Interviewer: The target is a Bacilli protein of the Activator of Hsp90 ATPase homolog 1-like family. Its sequence is: MKHIKKEFLLNCKPEEAWQLVVDRNKYEKWAFAFQEGSTYTGDMGLNETISFADGSGDGLVSKVVVFDPEKEIKFSFLGEVTSGKYVEVPAFADMLEHYIFEPVGNQTKMFVDVAMDDEYYDMMNEMWDQAGIELIKLSN

The starting nanobody is: QLQLVESGGGLVQAGGSMRLSCAASGTSFILFMGWHRQAPGKQRELVAKIAKDLTSYDDSVKGRFTISRDNTKNTVYLQMNSLKVEDTAVYYCAAGLYGVLTISYWGQGTQVTVSS

Co-folded model of the target and the binder:
């Protein structure tokens, strides 16, 4: 298991940077860097269940385990839904996706930490670089 | 349930070509697909992988093998050219979902035998 760690300097204050994640319509504008149609279902909030995929209900199921508005959000993965059927995967619990937002003057430094399988790390790492480009564009 | 079904394996002469197919059925959002192989007495190894427009190959197959994906059919292909006896193995299709890149789904495997 490897960790993708990124820092993006966003040209907006933490309030606006935060919305790029917790507003589904804004999330979709940069999440396409991973795959066309990337979105989530569920509403962001502490202990809420969030499903990442294409909005069908299938996909990767997470729980929001840290929720500090405009500062920090962390997802712990629970399992997956395939063909409408949920399968718990206890091994996912150590696989975290973590965003931190720090003010830097009138800008925001966004930190990303994502746990990855070794075999696909290089591809996801490149996709996060592309997502960072889109996040910076949206911050202007 | 997501299922992966490989086809296209068999016997081929060294220097020949073969195309493997893997069809995914189900309603899953599949981000990554790949081909692995296991030769007799060896560990399973990654051969090629694809996600969106990105592809990657093991050094032993670069320039000879090409991975491609048809998203409208949820099908991944492996075109194998200039086959060598060393390419003899069971070839497995693999798929993973977005966000957590554990390969969660495997096909049954298809035998590729390259004769001299």

Where does it sit?

Designer: It spans a methionine-rich helix around target M123 and neighboring strands and loops, bordered by acidic residues. Numbering is sequential along each chain, with no antibody scheme. All structures and binding outcomes here are computed predictions, not experimental measurements.

Interviewer: Take S56T, where the binder's CDR2 serine grazes target D122 and M123. What happens?

Designer: Predicted binding is about the same, so the start remains the running best. Threonine makes the same glancing contacts.

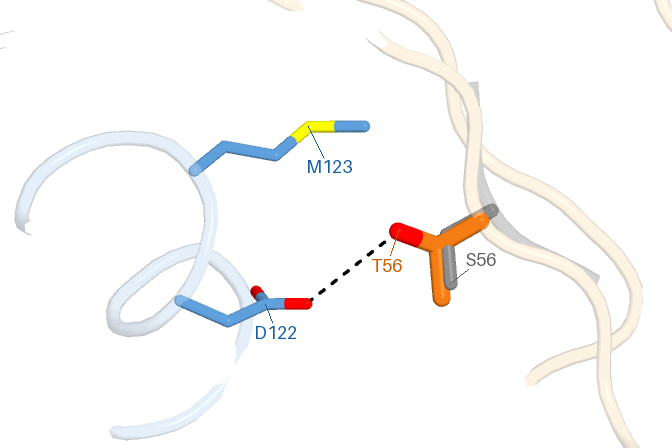
S56T is shown with target D122 and M123, with the old side chain gray, the new one orange and target residues blue. Throughout, dashed lines are the polar contacts of just the one model drawn; the description keeps to bonds found in a majority of the models.

Interviewer: What about L31W with A51V? The CDR1 leucine rests against target Q35 and M127, and the CDR2 alanine brushes target M123 and M127.

Designer: That candidate is predicted to bind far worse. Tryptophan adds target Y120 and M124, and valine presses against M123 and M127, but polar links to target D58 and D122 disappear. The added bulk may shift the binder.

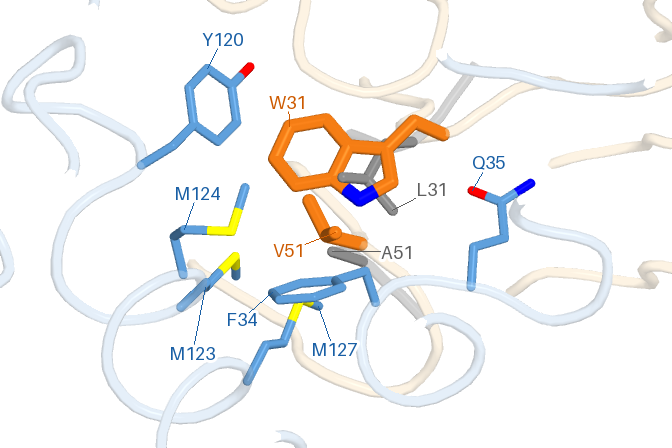
L31W and A51V are shown with target Q35, Y120, M123, M124 and M127.

Interviewer: And F29Y, I50Y and L54S? In CDR1, phenylalanine meets target Q35, A53 and D54. In CDR2, isoleucine skims target M123, while leucine covers M123, E126 and M127.

Designer: They come out far behind in the prediction. No reliable binding arrangement emerges, so contacts cannot show which mutation is responsible.

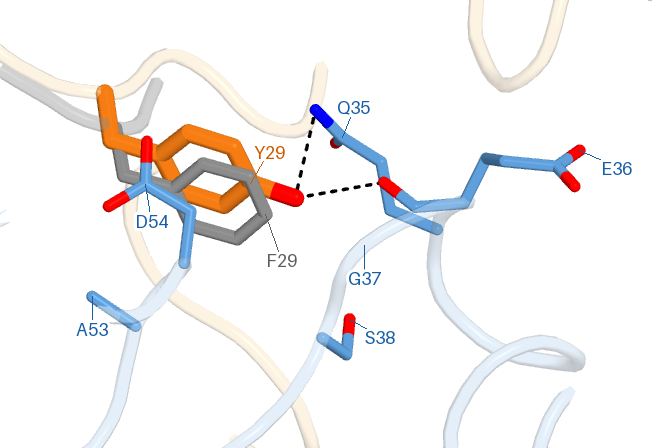
F29Y is shown with target Q35, A53 and D54.

Interviewer: Within CDR1, how do T27H, F29M and F32M fare? Threonine hydrogen-bonds to target D58, binder F29 meets target Q35, A53 and D54, and binder F32 lies against target Y120, M123 and M124.

Designer: This candidate is predicted to bind worse. Histidine loses the hydrogen bond and binder M29 loses target Q35, while binder M32 keeps the same partners. Either loss could contribute.

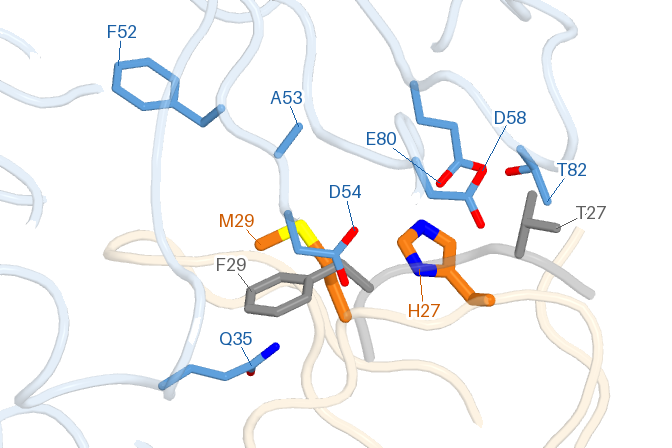
F29M and T27H are shown with target Q35, A53, D54 and D58.

Interviewer: Consider K49Y, T55F and L97H. The CDR2 lysine forms a salt bridge with target D122, hydrogen-bonds to the E119 backbone and lies along Y120 and M123. Threonine grazes target M123, and the CDR3 leucine contacts target E80.

Designer: The trio comes out behind in the prediction. Tyrosine retains lysine's packing but neither polar link, phenylalanine finds no lasting partner, and histidine hydrogen-bonds to target E80. Losing lysine's links is a plausible cause, though not isolated here.

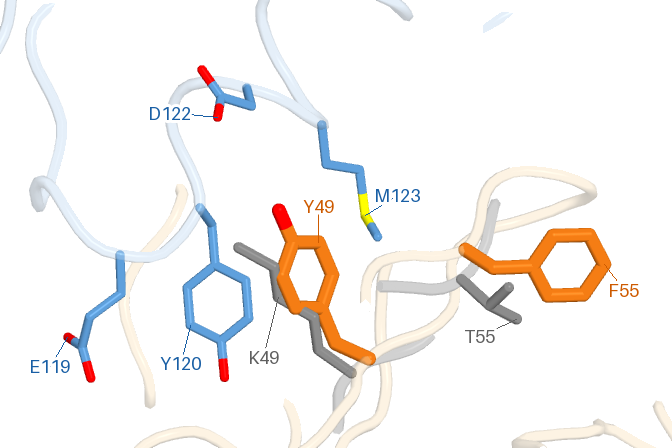
K49Y and T55F are shown with target E119, Y120, D122 and M123.

Interviewer: What if K49R alone replaces that lysine linking target E119 and D122?

Designer: It is predicted to bind worse. Arginine keeps the packing, but the salt bridge moves to target E119 and the backbone hydrogen bond goes. The position seems to need lysine's geometry as well as its charge.

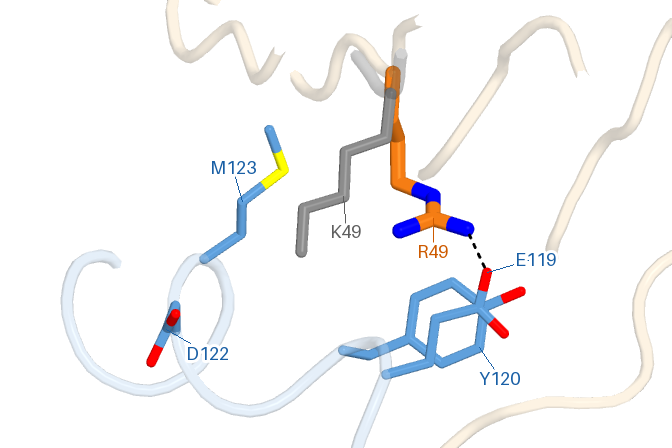
K49R is shown with target E119, Y120, D122 and M123.

Interviewer: How about K52R with I103V? This CDR2 lysine hydrogen-bonds to the backbone of target F32, and the CDR3 isoleucine brushes target D117.

Designer: The pair is predicted to bind better and becomes the running best. Arginine hydrogen-bonds to target Q130 and the A33 backbone, while valine has no persistent contact. Arginine's branched tip may help by bridging those sites, but neither mutation appears alone.

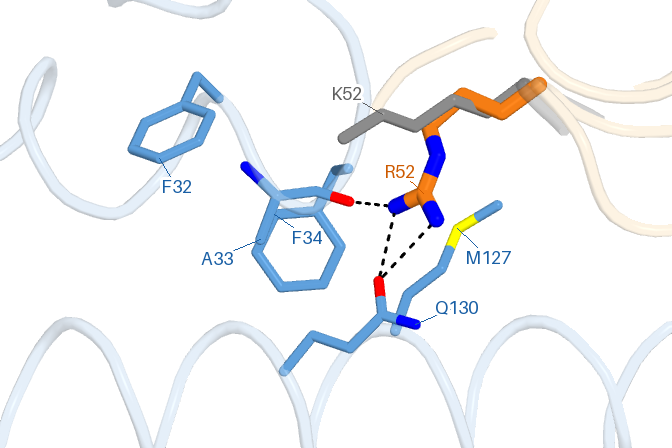
K52R is shown with target F32, A33 and Q130.

Interviewer: From there, what do F29L, L54Y and Y98D do? Phenylalanine contacts target A53 and D54, leucine covers target M123, E126 and M127, and the CDR3 tyrosine meets target S38 and F52.

Designer: They fall far behind in the prediction. Binder L29 meets target Q35 and D54. The new tyrosine hydrogen-bonds to target D122 but leaves E126 and M127, and aspartate bonds to target S38 but leaves F52. The new hydrogen bonds apparently cannot replace the lost packing.

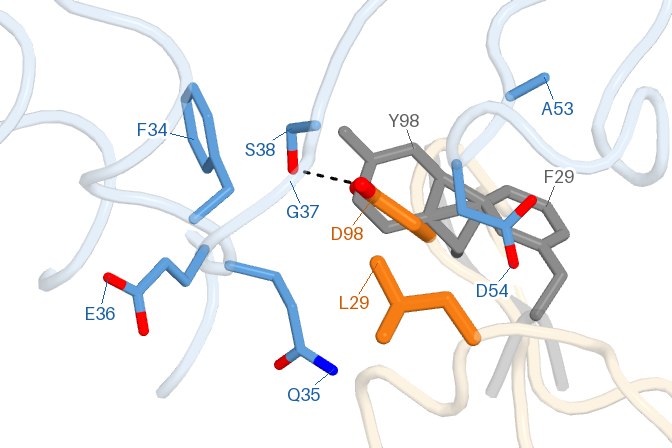
F29L and Y98D are shown with target Q35, S38, A53 and D54.

Interviewer: And F32N, Y98W and L101F? Phenylalanine lies against target Y120, M123 and M124, tyrosine against target S38 and F52, and the CDR3 leucine against target M95 and A115.

Designer: This candidate is predicted to bind worse. Both new aromatics make broader contacts, but asparagine keeps only target Y120. A small polar side chain probably suits that methionine surface poorly, although the other mutations may contribute.

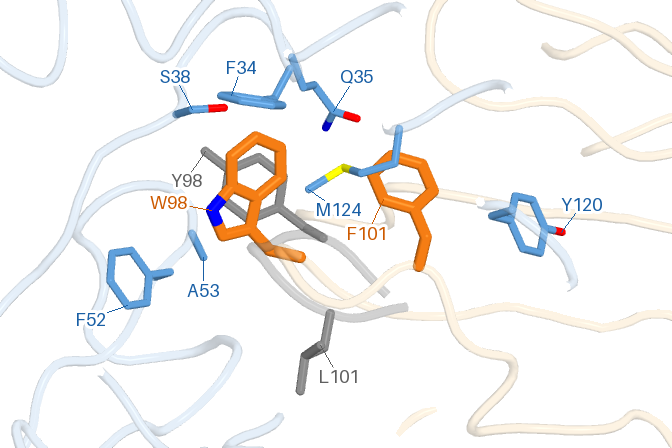
Y98W and L101F are shown with target F34, S38, F52, Y120 and M124.

Interviewer: What of I50Y with T55V, where both CDR2 residues skim target M123?

Designer: The prediction puts them behind. Both replacements still only skim that methionine, and the binder's framework H36 switches its hydrogen bond from target E119 to Y120. The contacts offer no clear explanation.

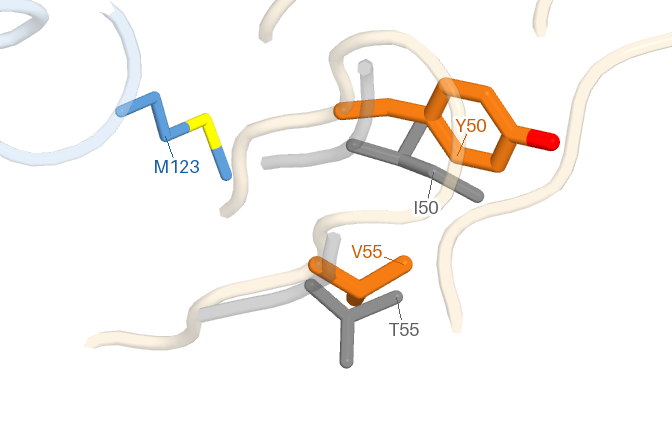
I50Y and T55V are shown with target M123.

Interviewer: Take F29Q, F32I and T102Y. Binder F29 meets target A53 and D54, binder F32 covers target Y120, M123 and M124, and the CDR3 threonine grazes target D117.

Designer: Predicted binding is far worse. Glutamine keeps the same partners and tyrosine makes only light contact, but isoleucine loses target M124, and binder L97 leaves target E80. Removing both CDR1 rings may loosen the fit.

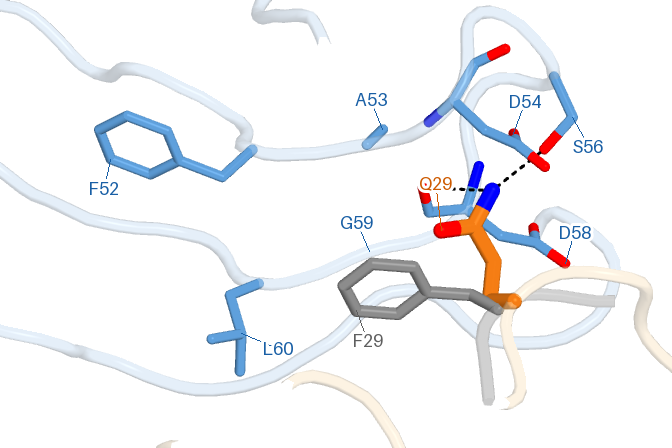
F29Q is shown with target F52, A53, D54 and D58.

Interviewer: What does L101M do alone, replacing the leucine against target M95 and A115?

Designer: It comes out about level in the prediction and is not kept. Methionine contacts target F77, F92 and M95, apparently trading one hydrophobic fit for a comparable one.

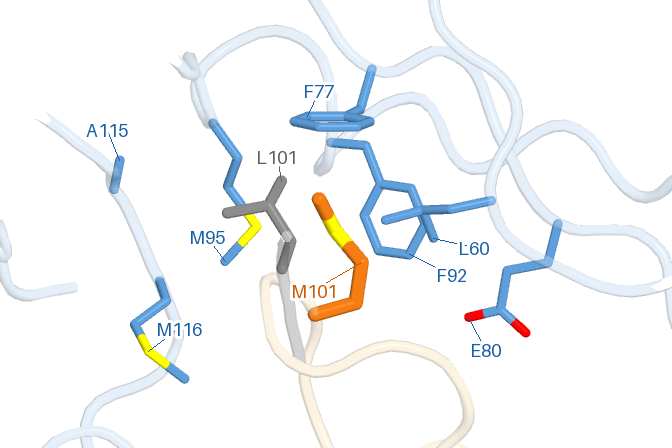
L101M is shown with target F77, F92, M95 and A115.

Interviewer: And L101P, T102G and S104N in CDR3? Leucine meets target M95 and A115, threonine grazes target D117, and serine has no regular partner.

Designer: They come out ahead in the prediction, and all join the running best. Proline nestles against target F77, F92, M95 and M116, with a backbone-to-backbone hydrogen bond to D117. Glycine makes light contact, and asparagine hydrogen-bonds to target E80. Proline and glycine may favor a turn that seats the loop, though individual contributions are unresolved.

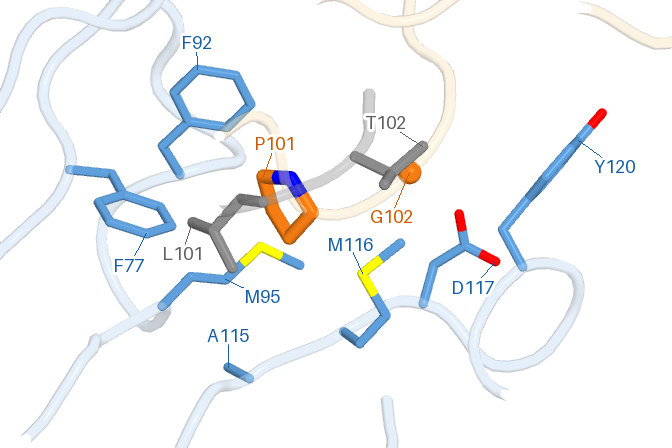
L101P and T102G are shown with target F77, F92, M95, M116 and D117.

Interviewer: How about A51F with L54K? Alanine brushes target M123 and M127, and leucine now rests on target E126 and M127.

Designer: That candidate is predicted to bind far worse, with no dependable placement on the target. Crowding or a charge beside the methionines could be responsible, but there are no contacts to confirm it.

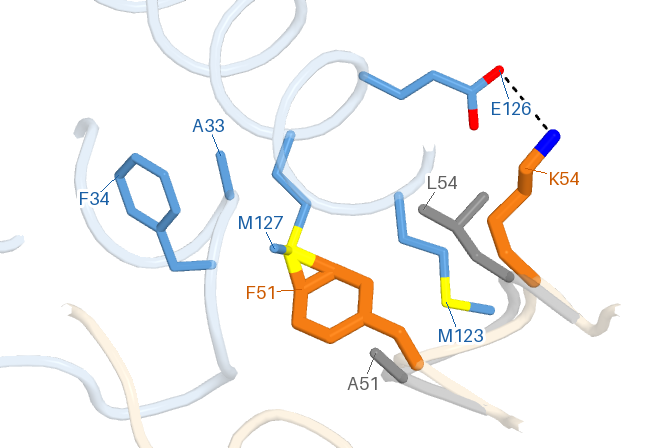
L54K and A51F are shown with target M123, E126 and M127.

Interviewer: What about G96E, at a CDR3 glycine without a lasting target contact?

Designer: It is predicted to bind better and is carried forward. Glutamate lies against target Y120, although close to the like charge of D117. Elsewhere, binder S28 and H36 gain hydrogen bonds to target D54 and E119, respectively. These gains may outweigh the repulsion and some lost CDR1 packing.

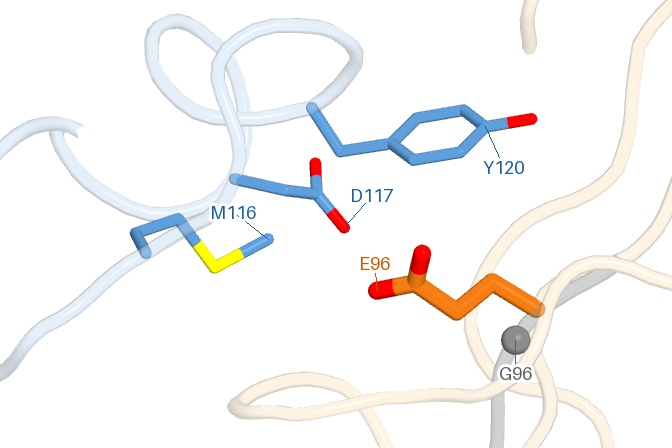
G96E is shown with target M116, D117 and Y120.

Interviewer: And A51F, R52T and V103T? Alanine brushes target M123 and M127, arginine bonds to target A33 and Q130, and valine now contacts target E80, V89 and F92.

Designer: They land far behind in the prediction. Phenylalanine presses against target F34, M123 and M127, binder T52 loses arginine's hydrogen bonds, and binder T103 keeps only target F92. Those losses may matter, as may crowding: every candidate enlarging binder A51 is predicted to bind far worse, though always alongside other mutations.

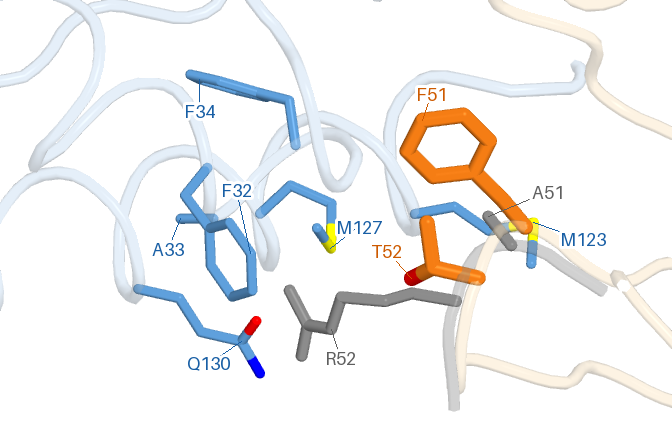
R52T and A51F are shown with target A33, F34, M123, M127 and Q130.

Interviewer: Which design is best overall?

Designer: The one carrying K52R, G96E, L101P, T102G, I103V and S104N, which is predicted to bind far better than the start. Its sequence is: QLQLVESGGGLVQAGGSMRLSCAASGTSFILFMGWHRQAPGKQRELVAKIARDLTSYDDSVKGRFTISRDNTKNTVYLQMNSLKVEDTAVYYCAAELYGVPGVNYWGQGTQVTVSS

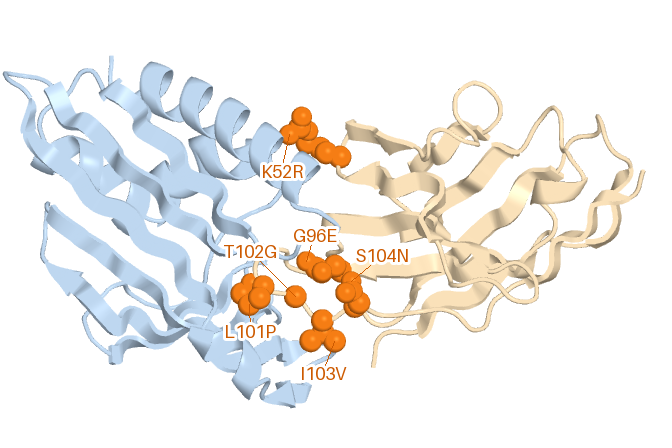
The whole final complex is shown with the target pale blue, the binder pale orange and side chains that differ from the start as orange spheres.

Interviewer: What does this target want from a binder?

Designer: The predictions favor hydrophobic packing edged by well-placed polar links. Along the helix, that means binder F32 and L54 against the methionine-rich surface, lysine at 49 for target E119 and D122, and glutamate at 96 against target Y120. Arginine at binder position 52 bridges target A33 and Q130.

Across the strands and loops, they favor the binder's aromatic F29 and Y98, proline and glycine at 101 and 102 near target M95, and valine at 103 against target V89 and F92. Binder Y105, never varied, hydrogen-bonds to target E80.

They disfavor replacing binder K49, even with arginine, adding bulk at 50 or 51, and swapping the packing residues for small polar or charged ones. The preferences at 49 and 96 rest on single mutations, while the others are inferred from combinations.